# Substitutions in a minibinder against an isochorismatase family protein

The target is an isochorismatase family protein from Alphaproteobacteria.

Target sequence: MAAATGRWITDMTAGNLDIDPTTTALLVVDLQNFTVGFDTHPTPGAQVLKNAVALADACRKQGMHVVLVRVGHGGAAKPPNPDIMVEEGFASSFQLTDEMVTIPEVLGPKEGDLVVDKYNWGAFHGTNLDTHLRRRGIRTLIVTGLVTEIGVDTTAREAYAHNYSQILVSDGMGGFTPDAHDYVLQTIFPRLGLVRSTKDVLAALG

Starting binder sequence: MSESEEARLRNAEARRQLAALVLMAKKMTPSYAIFMLEDFLKANPDVEPTIRDSAREQVAIYERKRAAQ

Here is the predicted structure of the unmutated complex.
């Protein structure tokens, strides 16, 4: 019987999307001054920001929660344990400025928004994000932000593990390379949720 | 804390911040890298000349990259 495969067979196959504003939140991953200038692909960081602003405005108009996740001071740029061995790492002297961590004013925070500081790649690990979402009855996340294969992918995998449904906004994110972005969007994200464009999500929000 | 201790802490912090900015700027468009580096210079008028000179050298790198586009 195929009843258990509902997430493999979606009623939204024609590009239409049914969003319940009372149980769905927008999750914006790491759109802050140091990331929005990233030269990402296929959608550049500046355009990812524009798309996220449009999504946030539409979600707020529907009375939906908007969650702005950012890398805090001390951030995900360095490991929490300096003894962790990596091929690519940052010196313990690494420190983001106040300007670098600031969320662009055009995005927010606006009245009613939630701001979550993270200190790892994923938005859930070691944060109060799940508590905030559960207390508000949220079961579905619209996911946007930077960078596709780093903070966004990690967050999406964590959200799935926490039993959230997801709408992953394909042009609401961007990768450091086209290949990395394409791998995540084509191979990983279809197993974690629905993949939709900014245009399709905005149409569903009305 | 003495003024010389304040200056030393200010310079140490500025060095850490410039190191982070230099690393992140490699991922940015040249125009945005210049914007962030010039913002660093505006925010840090009283740090050691070696720190400010390093930031200016970075600006020059990205100015050349932008001109070559």

All complexes described here are computer models, and the binding outcomes drawn from them are predictions rather than measurements.

## Round 1: A20->I

What does A20->I do in the first helix of the starting binder, our initial template?

Prediction: Binding is weaker. Isoleucine rests on target F94 as alanine did, but binder L23 loses F94 and binder M24 loses target M100. The branched side chain may hold its neighbors away from the surface. The template stays.

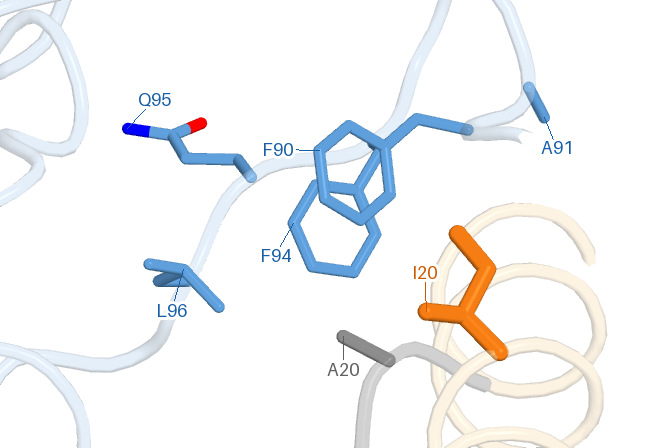
A20->I near target F90 and F94, with the old side chain gray, the new one orange and target residues blue. The close-ups each come from a single predicted structure, whose polar contacts are dashed; the discussion ignores those that don't recur across predictions.

## Round 2: M28->S

How does M28->S, in the loop after the first helix, affect the complex?

Prediction: It is predicted to stabilize the complex. Methionine lay against target F34 and G37, whereas serine only grazes G37, F38 and D39. Some packing disappears elsewhere, but binder L21 reaches target F94, binder Y32 reaches F34, and binder K27 forms a salt bridge with E88. A small loop residue may let the helices settle differently. This becomes the template.

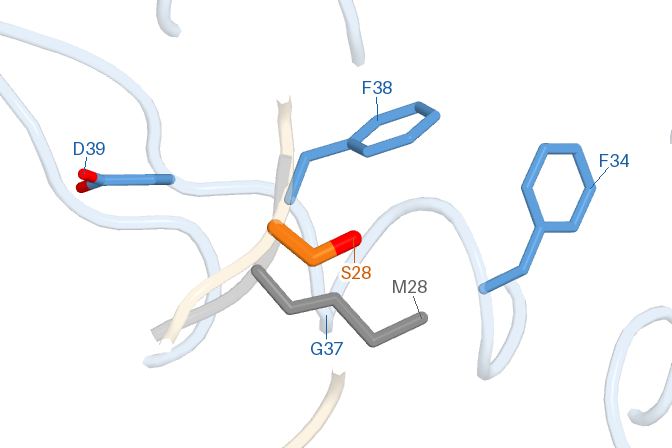
M28->S beside target F34, G37, F38 and D39.

## Round 3: S28->M/E63->K

What follows from restoring the loop methionine while reversing a charge in the third helix?

Prediction: The pair is disfavored by the calculation. Methionine covers target F34, G37 and F38, but binder Y32 loses F34 and its hydrogen bond to target E99, while binder D39 approaches the similarly charged E99. Position 63 has no lasting target contact either way, so methionine is the likelier cause. The template is kept.

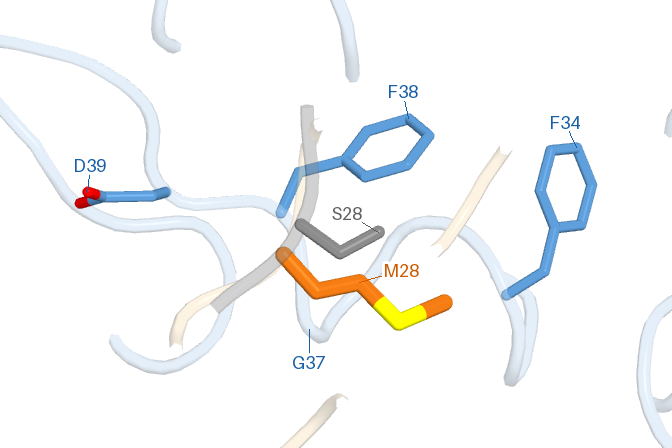
S28->M with target F34, G37, F38 and D39.

## Round 4: A25->L/S28->M

How does the same methionine fare alongside leucine at binder position 25?

Prediction: Predicted binding is much weaker. M28 again displaces serine's light contacts with packing on target F34, G37 and F38, while binder R16, L21 and Y32 lose S93, F94 and F34, respectively. Position 25 never engages the target steadily, so the contacts leave the deeper loss unexplained. Neither substitution is retained.

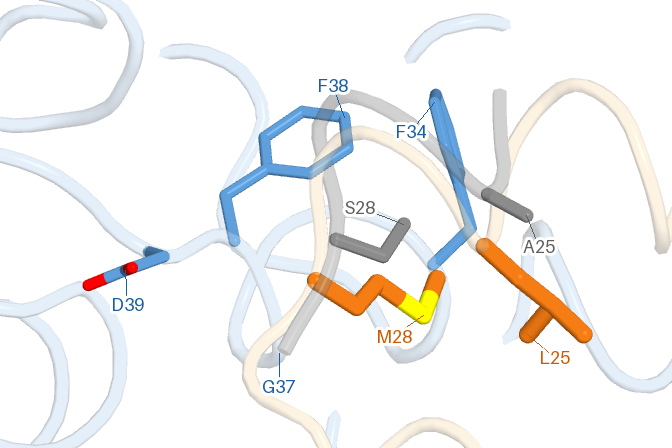
A25->L/S28->M near target F34, G37 and F38.

## Round 5: R16->Q/L21->F/M24->L

What happens when these first-helix positions change together?

Prediction: The predicted effect is about neutral. Q16 hydrogen-bonds to target S93, where arginine only packed. F21 adds target M100 to leucine's contact with F94, and L24 trades F34 for F38 while keeping F90 and F94. The hydrophobic patch appears to tolerate this rearrangement without rewarding it, and the template stands.

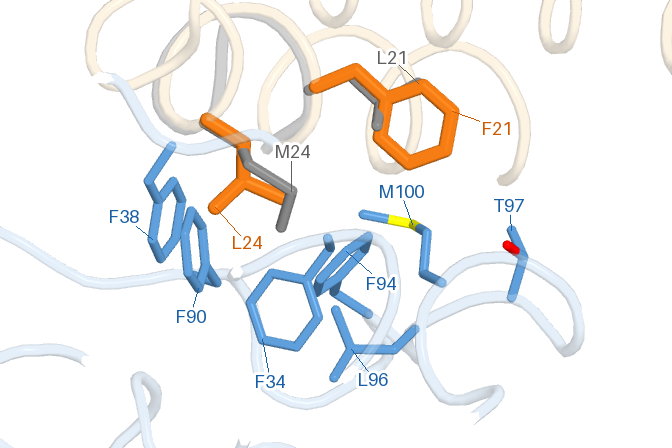
L21->F/M24->L among target F34, F38, F90, F94 and M100.

## Round 6: L23->E/Y32->R

What is the effect of charges at binder positions 23 and 32?

Prediction: The calculation strongly disfavors them, and no reliable bound arrangement emerges. L23 had only brushed target G89, but Y32, in the second helix, lay against N33, F34 and G37 and hydrogen-bonded to E99. Losing that ring is a plausible cause, although the glutamate may contribute. Both are discarded.

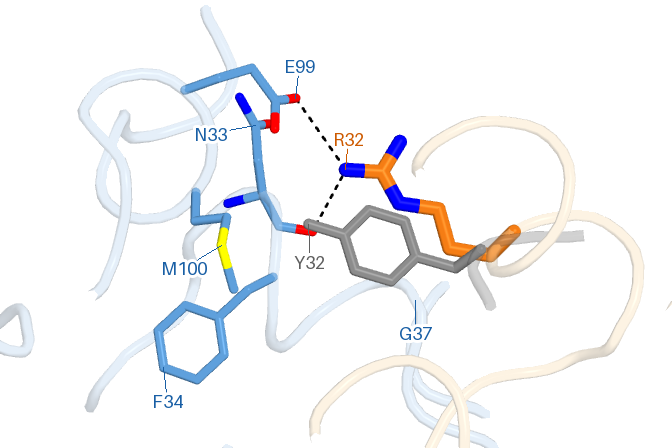
Y32->R with target N33, F34, G37 and E99.

## Round 7: Q17->Y/A20->M/M36->F

How does the interface respond to larger side chains at these positions?

Prediction: They are predicted to weaken binding greatly. Beyond target F94, Y17 now reaches T97, and M20 reaches F90, L96 and M100. F36 adds target N33 and F34 to its M100 contact. Meanwhile, binder R16, L21 and M24 lose S93, F94 and F90, respectively, suggesting that the added bulk displaces useful packing. The template is unchanged.

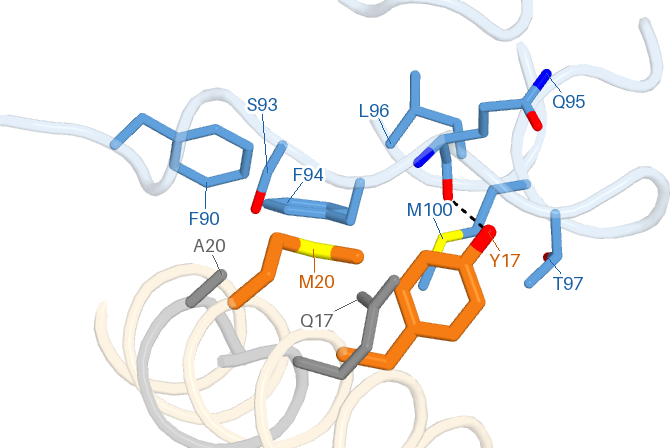
Q17->Y/A20->M against target F90, F94, L96, T97 and M100.

## Round 8: L23->K

What does lysine do at binder position 23?

Prediction: Predicted binding is essentially unchanged. Where leucine skimmed target G89, lysine hydrogen-bonds to its backbone and leans on F90. Binder A20 also gains F90, but binder R16 loses S93. These changes may offset each other, and the template keeps leucine.

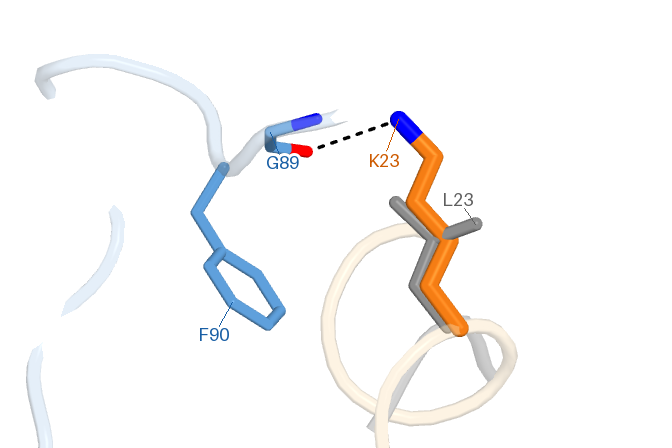
L23->K beside target G89 and F90.

## Round 9: K27->D

What comes of reversing the charge at the end of the binder's first helix?

Prediction: The predicted effect is negative. Aspartate preserves the packing on target F38 and F176 and the backbone hydrogen bond with target D39, but cannot form lysine's salt bridge with E88. Binder R16 also loses S93. An acid probably suits these acidic surroundings poorly, and lysine stays.

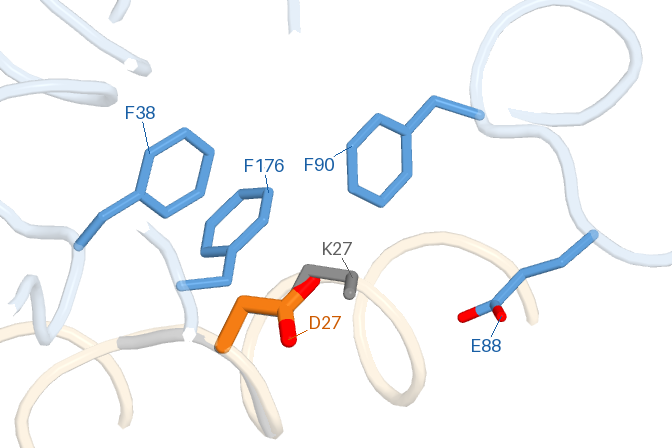
K27->D near target F38, E88 and F176.

## Round 10: L23->Q/F35->H

How do polar replacements for these hydrophobic binder residues fare?

Prediction: They are predicted to strengthen binding. Q23 grazes target F90 instead of G89. In the second helix, H35 keeps phenylalanine's packing on target E99 and adds a hydrogen bond, a sensible match for a carboxylate. That may outweigh the loss of binder K27's salt bridge and the approach of binder D39 to E99, though neither substitution is tested alone. Both enter the template.

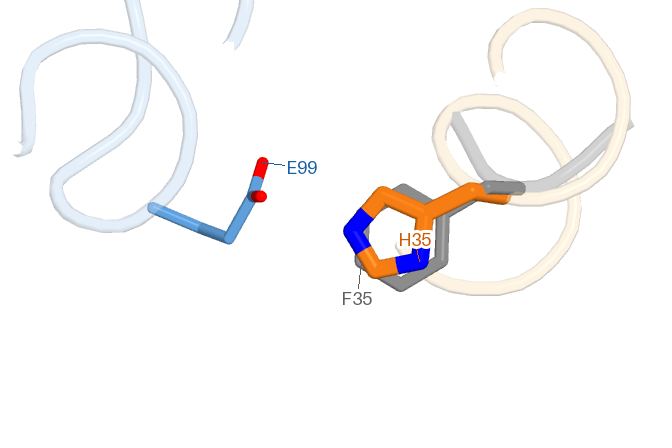
F35->H beside target E99.

## Round 11: E13->R

Does a charge reversal earlier in the first helix matter?

Prediction: The calculation shows little preference. Glutamate scarcely met target S93, and arginine finds no consistent partner, so this position seems peripheral. Binder K27 regains its salt bridge with target E88 without a clear benefit. The template remains.

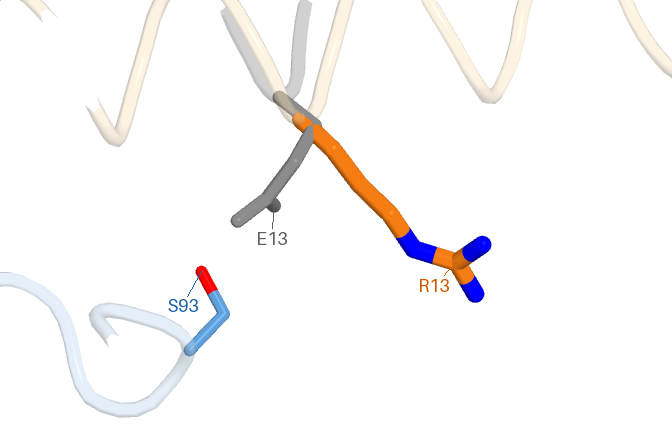
E13->R near target S93.

## Round 12: L21->W/Y32->F

What results from enlarging binder position 21 while removing the hydroxyl at position 32?

Prediction: The pair is predicted to destabilize the complex severely. Tryptophan presses on target F94 and M100, where leucine only skimmed M100. F32 retains target N33, F34 and G37 but cannot hydrogen-bond to E99, and binder R16 loses its hydrogen bond to S93. Crowding, the missing hydroxyl or both could be responsible. Neither is kept.

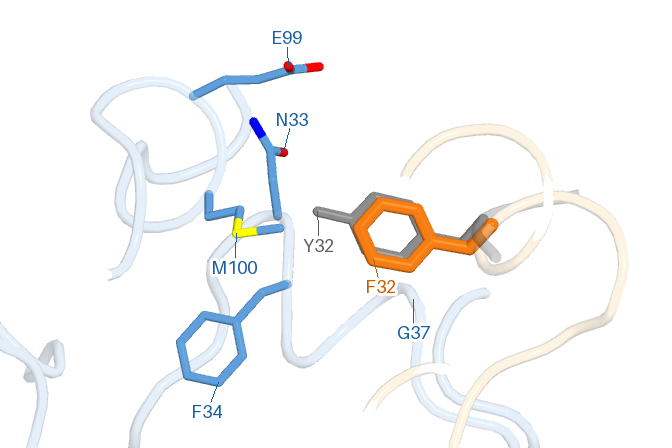
Y32->F with target N33, F34, G37 and E99.

## Round 13: R16->D/A20->G/K27->R

What is the combined effect of these substitutions along the first helix?

Prediction: Predicted binding is stronger. D16 maintains the hydrogen bond to target S93 and adds packing on A91. G20 loosens alanine's contacts with F90 and F94, while R27 keeps lysine's contacts and restores the salt bridge to E88. Binder L21 and M24 now pack against target M100, and M24 also reaches F38. Glycine may permit a closer approach, but the credit cannot be divided. This design becomes the template.

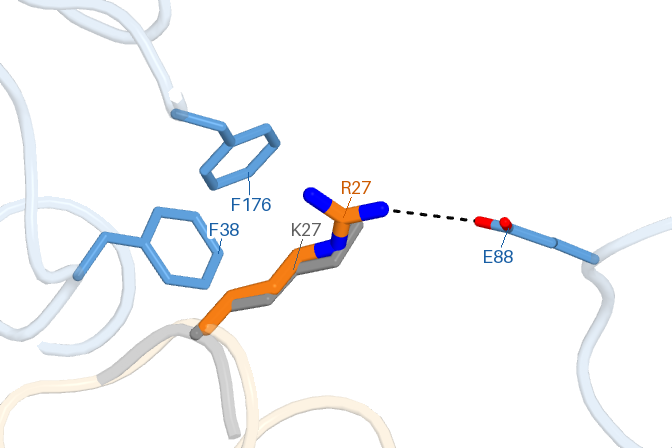
K27->R with target F38, E88 and F176.

## Round 14: Q17->F/L21->Y

How are aromatic rings received at binder positions 17 and 21?

Prediction: They are predicted to weaken binding. F17 lies against target S93 and F94 but gives up glutamine's hydrogen bond to the Q95 backbone. Y21 meets F94 and M100, just as leucine did. Binder M24 loses F38 and binder Y32 loses its bond to E99, so the rings seem to cost polar interactions for little return. The template holds.

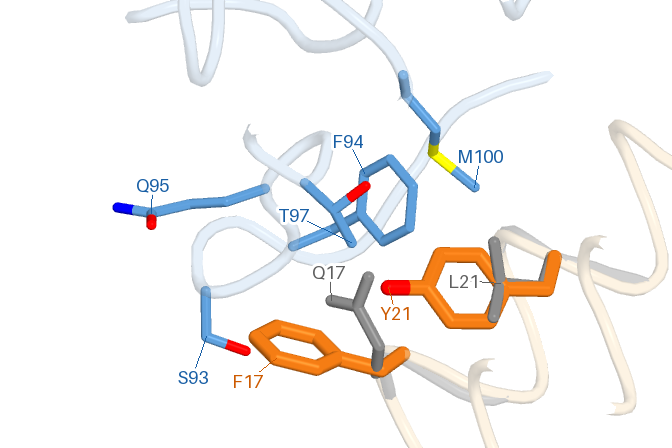
Q17->F/L21->Y near target S93, F94, Q95 and M100.

## Round 15: E13->R/L21->V

What happens when arginine at binder position 13 accompanies a shorter side chain at 21?

Prediction: The predicted effect is negligible. Like glutamate, R13 only grazes target S93. Valine has less hold on F94 and M100 than leucine, and binder M24 loses F38. The contacts do not explain why this thinner packing is tolerated. The template is retained.

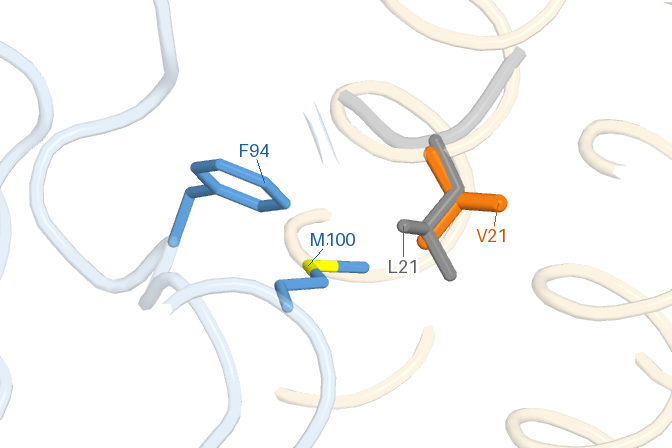
L21->V beside target F94 and M100.

## Round 16: G20->M/R27->P

What do methionine and proline do at these first-helix positions?

Prediction: The predicted effect is strongly negative. M20 packs against target F94, which glycine only brushed. P27 keeps target F38, F176 and the backbone bond with target D39, but loses the E88 salt bridge, and binder D16 loses A91. Bulk at 20, the lost charge and proline's strain on a helix could all contribute. Both are discarded.

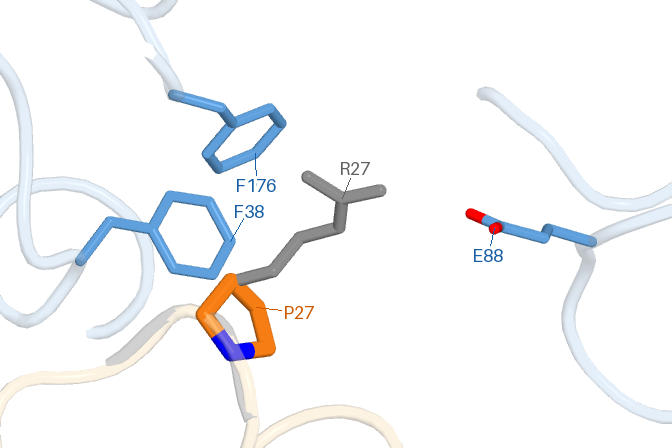
R27->P with target F38, E88 and F176.

## The final design

The best design is the template from round 13, carrying R16->D/A20->G/L23->Q/K27->R/M28->S/F35->H. Its predicted binding is much stronger than that of the starting binder, and its interface is modeled with confidence.

Final binder sequence: MSESEEARLRNAEARDQLAGLVQMAKRSTPSYAIHMLEDFLKANPDVEPTIRDSAREQVAIYERKRAAQ

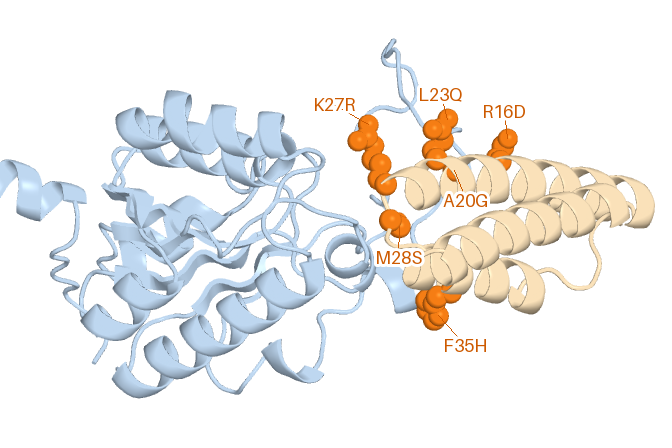
The final complex, with the target pale blue, the binder pale orange and side chains that differ from the start shown as orange spheres.

## What this target wants from a binder

The predictions favor moderately sized hydrophobic side chains against the target's phenylalanine-rich patch. Binder M24 sits at its center, touching F34, F38, F90, F94, L96 and M100, supported by L21 and M36. Position 21 shows some latitude, with valine and phenylalanine appearing in neutral combinations. Small residues are favored nearby: glycine or alanine at 20 and serine at 28.

Around this patch, the predictions favor well-matched polar groups. Binder R27 pairs with target E88 while lying against F38 and F176, and binder T29 bonds backbone to backbone with G37. Binder Y32 and H35 hydrogen-bond to target E99, D16 to S93, and Q17 to the Q95 backbone. Binder positions 13 and 23 appear more permissive.

The calculations argue against bulk at 20, methionine at 28 and an acid at 27. Proline at 27, aromatics at 17, tryptophan or tyrosine at 21 and replacements for Y32 also warrant caution, though each appears only in combination. Extra contacts at a substituted position are a poor guide unless its neighbors keep theirs.